Researcher: The target is a NIPSNAP family protein from a Planococcus species: MIYRRKTYRLNPVYLILFNKHFNRSLLPAQQKYGAHLIGSWMAAEAKDSVEVFAIWQYASMEEYQQIEQQVRNDREHMERVETGINLSAQERKLTTSF

The starting nanobody is: QVQLQESGGGLVQAGGSLRLSCAASGGTFSRYTFGWFRQAPGKEREFVAASPGPDGLTYYADSVRGRFTISRDNAKNTVYLEMNSLKPEDTAVYYCAALRFGIVISEDEDDYDFWGQGTQVTVSS

This is the structural model for those sequences.
């Protein structure tokens, strides 16, 4: 049993977009190939920066490397599926309007 | 698929400056996070700097903060690493890398999907 911490840094204005991508793309792709999510957390790091991290469980280093390769290949497919989403426009329009 | 090609490496004296370039082709340049990594002989590859796609925020390893500057030219699909106050310990092969989800920065090389071939930087005392 090994555990890996995946750490990301981003501007907080993108947290909603990040969570959408994580839940709809990253997490399902990882689980599809056998990765087990222990949990995910967020920490404020600086004024315009947050740290988001997830802890994943794997049976071995070899299993980790195999799963990462499979997910990386599947990321190319998911990127194609998301080509209709204008990420730049979404990033510029990350506003909460009431 | 994006393809990456580094250039601008070479021999420089300590205290000198050098600018590396990374030309990106075959993808949507503005959607990627670009990072620089380096590998000294006999060491593991380490993170140097990254610039996410949308807003020009940057992040640097502590060992280069204040000396190195990452930048992007979206019109030329090119990423730069401007290196100042170079030290012998900066001697390494420098790699450009791209991460598909361009709103995040990661220091983990395993998160980067595309890699250049590397360019040698040698800093002499």
């Amino acid at each position: 049993m090994i555990y890996r911490r995946k750490t990301y840094r981003l501007n907080p204005v993108y947290l909603i977009l990040f969570n959408k991508h994580f839940n709809r793309s990253l997490l399902p792709a990882q689980q599809k190939y056998g990765a087990h999510l222990i949990g995910s957390w967020m920490a404020a790091e600086a004024k315009d920066s947050v740290e988001v991290f997830a802890i994943w469980q794997y049976a071995s280093m070899e299993e980790y490397q195999q799963i990462e390769q499979q997910v990386r290949n599947d990321r190319e497919h998911m990127e194609r599926v998301e080509t209709g989403i204008n990420l730049s426009a979404q990033e510029r329009k990350l506003t909460t309007s009431f | 698929q994006v393809q990456l090609q580094e250039s601008g490496g070479g021999l420089v004296q300590a205290g000198g400056s050098l600018r590396l370039s990374c030309a990106a082709s075959g993808g949507t340049f503005s959607r990627y996070t670009f990072g620089w990594f380096r590998q000294a002989p006999g060491k593991e590859r380490e993170f140097v700097a990254a610039s996410p796609g949308p807003d020009g925020l940057t992040y640097y390893a502590d060992s280069v903060r204040g000396r190195f500057t990452i930048s992007r030219d979206n019109a030329k699909n090119t990423v730069y690493l401007e290196m100042n106050s170079l030290k012998p310990e900066d001697t390494a092969v420098y790699y450009c890398a791209a991460l598909r989800f361009g709103i995040v920065i990661s220091e983990d090389e395993d998160d980067y999907d595309f890699w250049g071939q590397g360019t040698q930087v040698t800093v002499s005392s």

Where do they meet?

Modeller: The nanobody's CDR3, helped by CDR2, lies along a target strand bearing Arg4, Lys6, Tyr8 and Arg9. On one side are the target's Tyr14, Leu17, Phe18 and His21, and on the other its Tyr64, Arg72, Arg75 and Glu79. Numbering is sequential along each chain, with no antibody scheme, and every swap is in the binder. All structures and outcomes here are computed predictions, not measurements.

Researcher: Is predicted binding lost with R100P, F101I and Y112S?

Modeller: Yes, it falls steeply, with no reliable pose. In the starting design, Arg100 forms a salt bridge with target Glu79, Phe101 rests on target Phe18 and His21, and Tyr112 only grazes target Arg72. Proline removes the charge and constrains the backbone, a plausible cause, though the three swaps can't be separated.

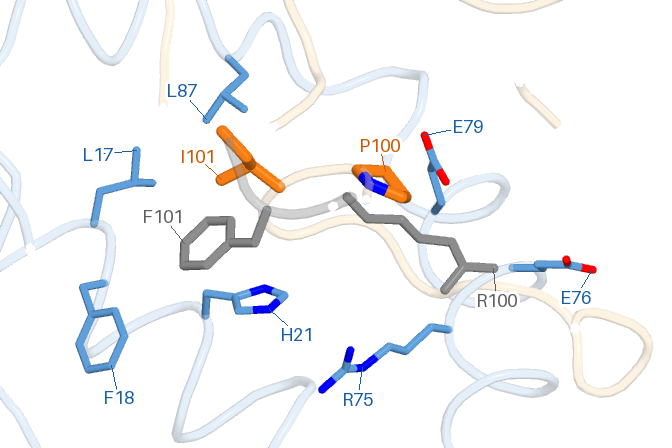
R100P and F101I laid onto the earlier pose near target Phe18, His21 and Glu79, with old side chains gray, new ones orange and target residues blue. These views use one predicted model apiece and draw its polar contacts as dashes; some don't hold up in repeat predictions, and the text doesn't count them.

Researcher: In which direction do P54V, Y59W and I103F push predicted binding?

Modeller: Upward, and this becomes the current lead. Val54 keeps the contact with target Tyr14. Trp59 still lies against target Arg9, without tyrosine's hydrogen bond. Phe103 meets target Tyr14, Leu17 and Phe18 as isoleucine does, and its ring may fill that hydrophobic patch better. Binder Ile105 also gains packing on Arg9, while Phe101 leaves Phe18.

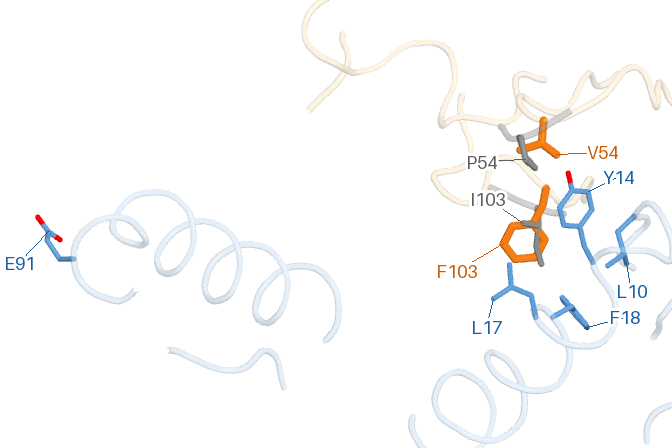
I103F and P54V beside target Leu10, Tyr14, Leu17 and Phe18.

Researcher: Tag the prediction for L57R, W59F and R100I: better, worse or tie?

Modeller: Much worse, and the complex is uncertain. In the lead, Leu57 touches target Leu10, Trp59 covers target Arg9, and Arg100 pairs with target Glu79. The swaps put a charge at a hydrophobic contact, shrink a ring and remove a salt bridge, any of which could hurt.

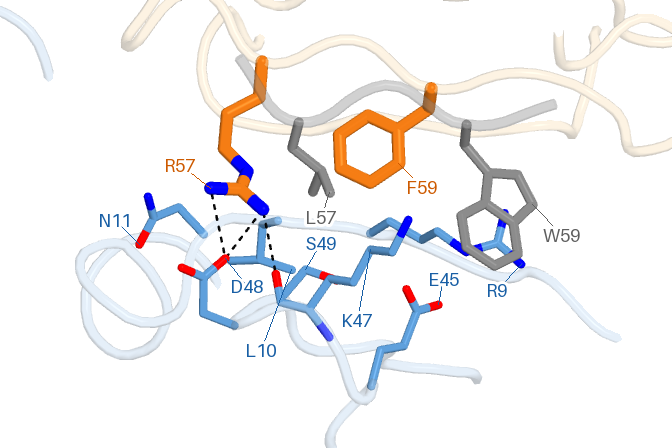
L57R and W59F near target Arg9, Leu10 and Asp48.

Researcher: How does the variant with F101Y and I105Q stack up against the current lead?

Modeller: Far behind in predicted binding, with no dependable placement. Phe101 normally sits against target His21, while Ile105 packs on target Arg9 and hydrogen-bonds to it backbone to backbone. Both replacements add polarity, which these packing contacts may tolerate poorly.

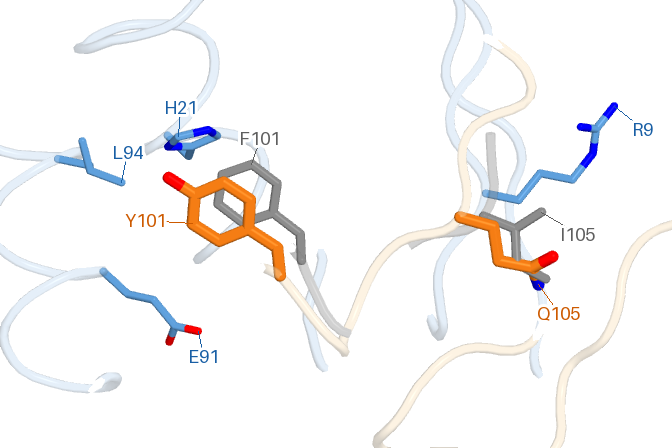
F101Y and I105Q near target Arg9 and His21.

Researcher: Would D55E, F103L and V104T be expected to mature affinity?

Modeller: No, predicted affinity erodes badly and the pose is unresolved. The lead's Asp55 only brushes target Asn11 and Tyr14, so I suspect the other swaps. They remove the Phe103 ring from the hydrophobic patch and put a hydroxyl where Val104 meets target Tyr8 and Phe18.

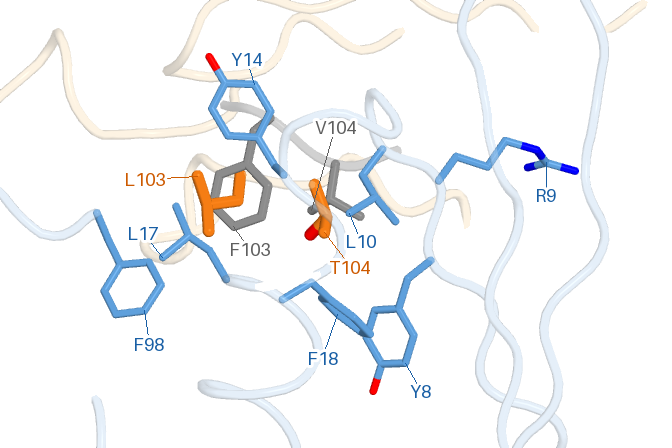
F103L and V104T among target Tyr8, Tyr14, Leu17 and Phe18.

Researcher: Is binding lost with V54W, I105D and D111Q?

Modeller: Yes, a large loss is predicted, without a credible pose. Tryptophan may crowd target Tyr14 where valine fits. Aspartate gives up Ile105's hydrophobic surface against target Arg9, and glutamine can't reproduce Asp111's salt bridge with target Lys6.

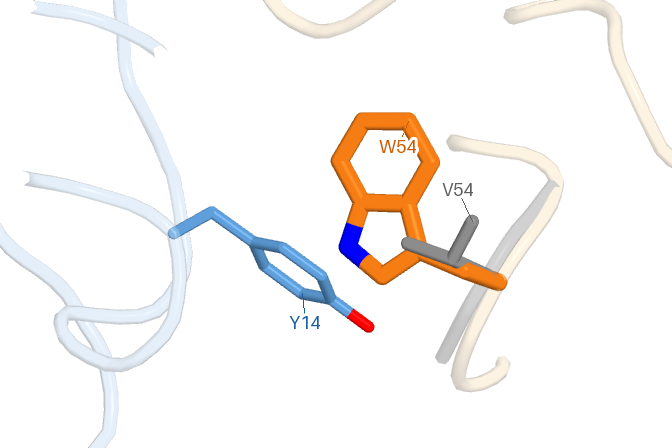
V54W laid onto the earlier pose beside target Tyr14.

Researcher: Which way do L57M, F103L and D113P move predicted binding?

Modeller: Downward. Leu103 keeps target Tyr14 and Leu17 but misses Phe18, which binder Phe101 now touches. Pro113 trades a salt bridge with target Arg75 for contact with target Glu76. Binder Arg100 also loses its bridge to Glu79, and Ile105 its packing on Arg9. Met57 keeps target Leu10 and adds Ser49, but the gains apparently don't compensate.

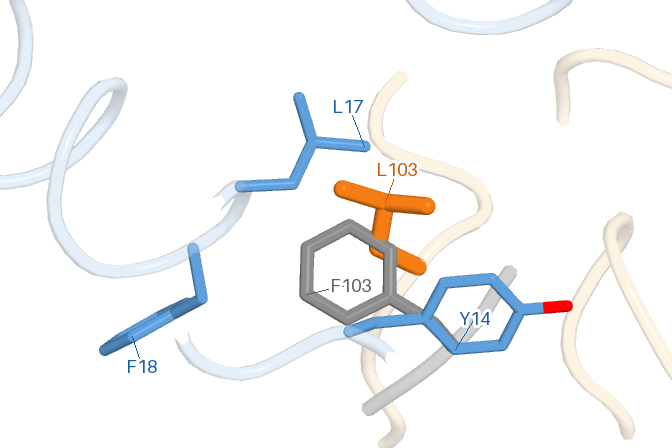
F103L against target Tyr14, Leu17 and Phe18.

Researcher: Better, worse or tie for D55E, I105V and D113I?

Modeller: Far worse in the prediction, with no settled pose. Glutamate lengthens a side chain at the fringe, and valine shortens the one lying on target Arg9. The most drastic change in chemistry is Ile113, which can't form a salt bridge with target Arg75, but its share is unknown.

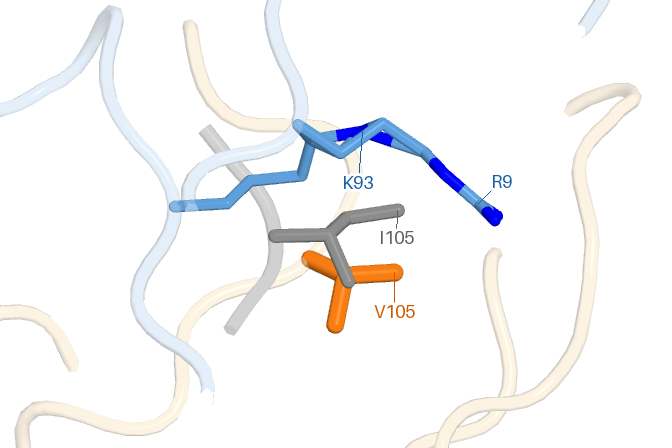
I105V near target Arg9 and Lys93.

Researcher: Where does the variant with S106P, E107D and Y112T stand against the current lead?

Modeller: It is predicted to trail by a long way, and its placement is unreliable. In the lead, Glu107 pairs with target Arg9, while Ser106 skims target Thr7 and Tyr8, and Tyr112 skims Arg72. Proline might distort the loop right beside Ile105's backbone bond to the target strand.

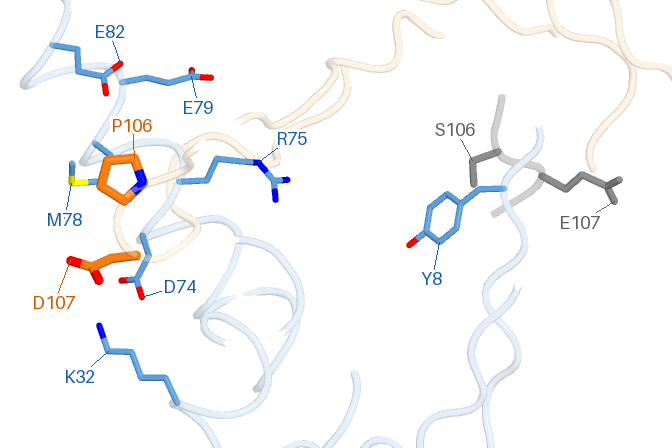
E107D and S106P laid onto the earlier pose, with target residues including Tyr8, Arg75 and Glu79.

Researcher: Do S106Y, D108K and D113N count as affinity-maturing?

Modeller: No, modelled affinity drops sharply, leaving no trustworthy pose. The lead's Asp108 pairs with target Arg4 and Lys6, so lysine there probably meets repulsion. Asn113 removes the charge facing target Arg75, and Tyr106 adds bulk beside the strand.

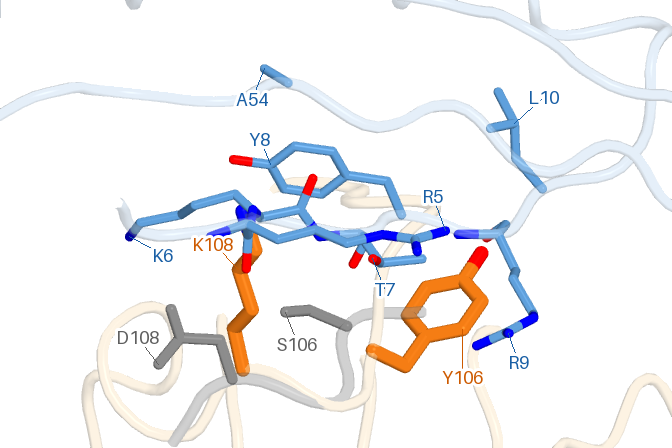
S106Y and D108K laid onto the earlier pose along target Lys6, Thr7 and Tyr8.

Researcher: Does predicted binding suffer with D55G and R100K?

Modeller: Yes, it declines. Lys100 keeps the salt bridge with target Glu79 and no longer sits close to the like-charged target Arg75, but it loses arginine's packing on Glu79. Gly55, like aspartate, hardly touches the target. Lost packing or a more flexible CDR2 could be responsible.

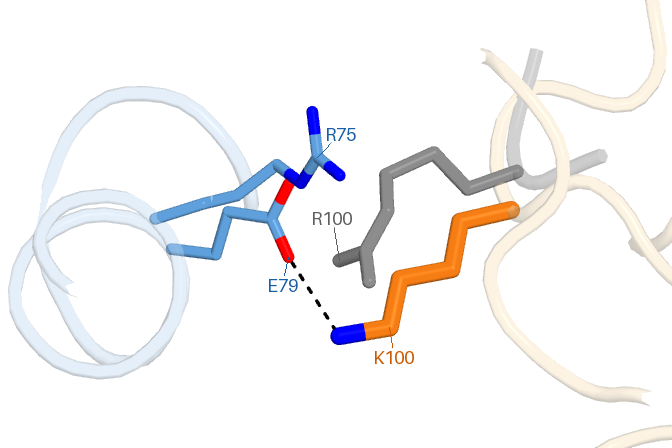
R100K beside target Arg75 and Glu79.

Researcher: In which direction do R100Y, F103Y and I105D send it?

Modeller: Steeply downward in the prediction, with no convincing pose. Tyr100 lacks the charge to pair with target Glu79, and Tyr103 brings a hydroxyl to the hydrophobic patch. Asp105 might seem a natural partner for target Arg9, yet both variants carrying it fare badly, albeit alongside other swaps.

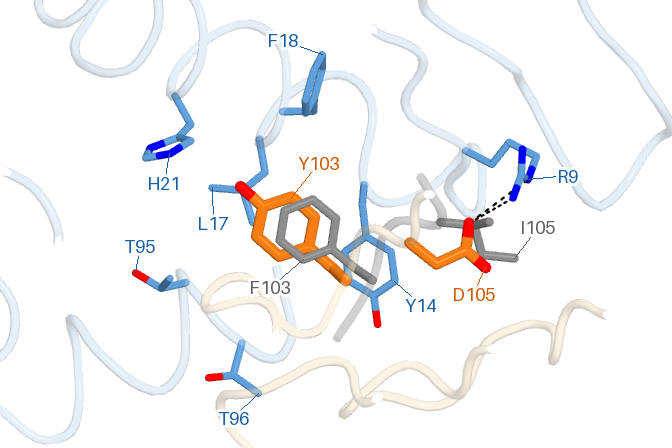
F103Y and I105D near target Arg9, Tyr14, Leu17 and Phe18.

Researcher: How would you tag D55H with F103L?

Modeller: Much worse, as modelled, and the pose is uncertain. Histidine replaces a marginal contact with target Asn11 and Tyr14, while leucine again replaces the ring on the hydrophobic patch. Every variant with Leu103 falls behind, which suggests the ring matters, though that swap never appears alone.

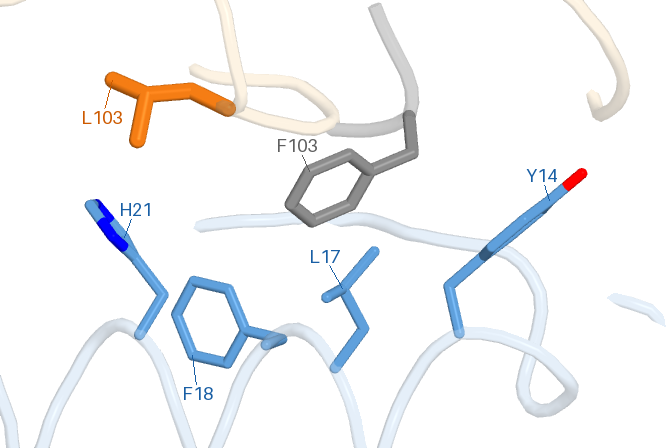
F103L laid onto the earlier pose near target Tyr14, Leu17, Phe18 and His21.

Researcher: How does the variant with S106F, D111Y and Y112Q compare with the current lead?

Modeller: Far behind on predicted binding, without a reliable pose. Tyr111 forfeits the salt bridge with target Lys6. Ser106 and Tyr112 make only glancing contacts, but a ring at 106 may not fit beside the strand, and Tyr112 may help shape the loop.

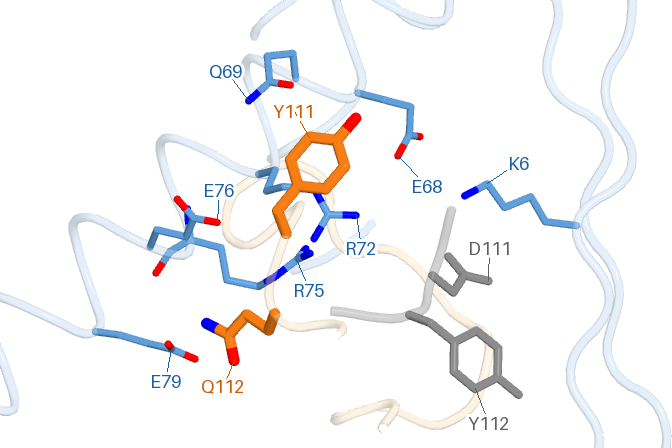
D111Y and Y112Q laid onto the earlier pose near target Lys6, Glu68 and Arg72.

Researcher: Would F101L, E107D and D110N mature affinity?

Modeller: Yes, predicted affinity rises greatly, making this the current lead. Leu101 keeps the contact with target His21. Asp107 gives up the salt bridge with target Arg9 and instead packs on target Thr7, hydrogen-bonding to its side chain and backbone, including a backbone-to-backbone bond. Asn110 loses the bridge to target Arg4 but keeps its bond to Tyr64, bonds to Arg72, packs on Glu68 and reaches Arg75 with its backbone.

Binder Trp59 and Ser106 gain packing on target Thr7 and Tyr8, respectively. Binder Asp108 loses Arg4 and nears Glu68, and Asp111 loses Lys6. Closer pairing with the strand seems to outweigh those lost salt bridges. E107D also appears in the poor variant with S106P and Y112T, so its context probably matters.

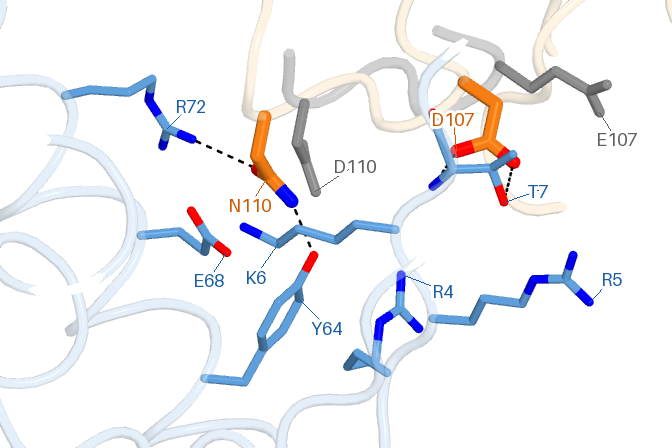
D110N and E107D near target Arg4, Thr7, Tyr64, Glu68 and Arg72.

Researcher: Is binding lost with V54P, W59Y and N110D?

Modeller: Yes, restoring these starting residues lowers predicted binding. Pro54 still touches target Tyr14, and Tyr59 regains its hydrogen bond to target Arg9 but loses Thr7. Asp110 puts a negative charge near target Glu68, which may be why neutral asparagine suits this spot. The salt bridges from binder Asp108 to Arg4 and Asp111 to Lys6 return, while Asp107 loses its backbone-to-backbone bond with Thr7 and binder Val104 and Ser106 lose packing. Again, strand contact appears to matter more.

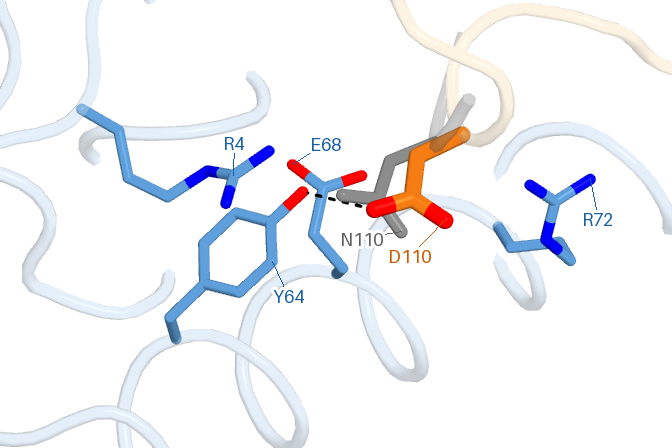
N110D among target Arg4, Tyr64, Glu68 and Arg72.

Researcher: Which way do P52T and G56S push predicted binding?

Modeller: Upward, so this is now the current lead. Neither position touches the target steadily, before or after, so contacts don't explain the gain. An effect on the shape of CDR2 is possible.

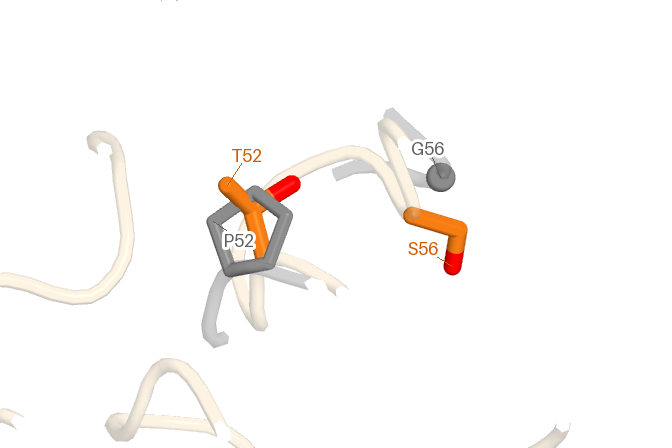
P52T and G56S, with no target residue close enough to be drawn.

Researcher: Better, worse or tie for L57Q and R100K?

Modeller: Roughly a tie in predicted binding, so the lead stays. Gln57 exchanges packing on target Leu10 for a hydrogen bond to the backbone of target Asp48. Lys100 preserves the salt bridge with target Glu79, suggesting that either positive residue can serve in this setting.

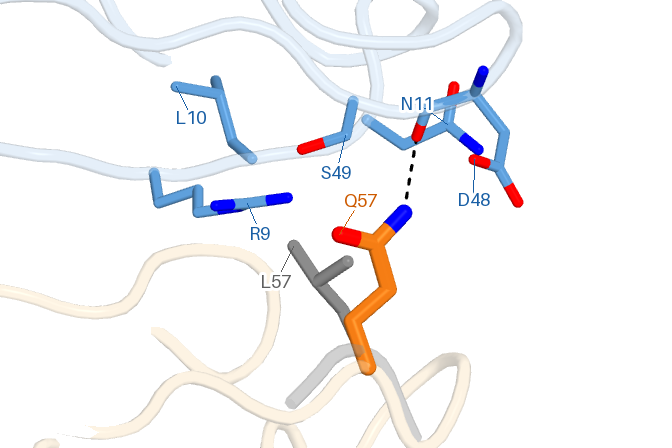
L57Q near target Leu10, Asp48 and Ser49.

Researcher: Which design comes out best overall?

Modeller: The one carrying P52T, P54V, G56S, Y59W, F101L, I103F, E107D and D110N. Its interface is confidently modelled, and its predicted binding is far better than the start's.

Its sequence is: QVQLQESGGGLVQAGGSLRLSCAASGGTFSRYTFGWFRQAPGKEREFVAASTGVDSLTWYADSVRGRFTISRDNAKNTVYLEMNSLKPEDTAVYYCAALRLGFVISDDENDYDFWGQGTQVTVSS

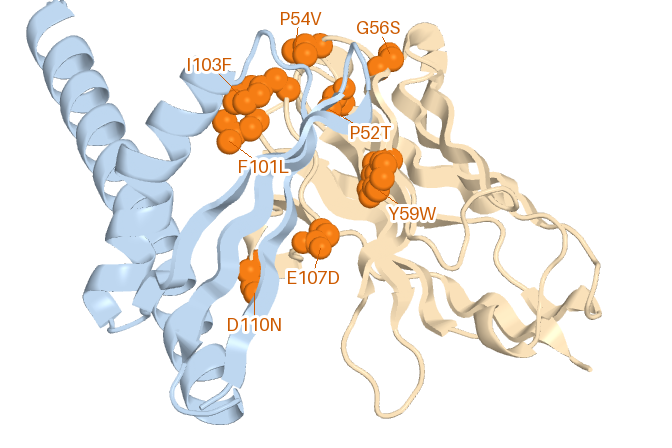
The whole final complex, with the target pale blue, the binder pale orange and side chains that differ from the start as orange spheres.

Researcher: What does this target want from a binder?

Modeller: The predictions favor a CDR3 that pairs with the target strand, with Ile105 bonding to the backbone of Arg9 and Asp107 to Thr7, and a small serine between them. They favor hydrophobic cover for target Tyr8, Leu10, Tyr14, Leu17 and Phe18, mainly from binder Phe103 and Val104, helped by Val54. Binder Leu101 lies on target His21, and Trp59 on target Arg9.

Around that core, they favor a positive residue at binder position 100 for target Glu79, acids at 108 and 113 for target Lys6 and Arg75, and neutral Asn110 beside target Tyr64 and Glu68. Binder Glu44, in the framework, pairs with target Arg4.

Since swaps always come in groups, these preferences are inferences. The predictions argue against polar residues at 103 to 105, leucine at 103, proline or rings at 106, removing the charges at 100, 108 or 113, and adding salt bridges at the expense of a close fit to the strand.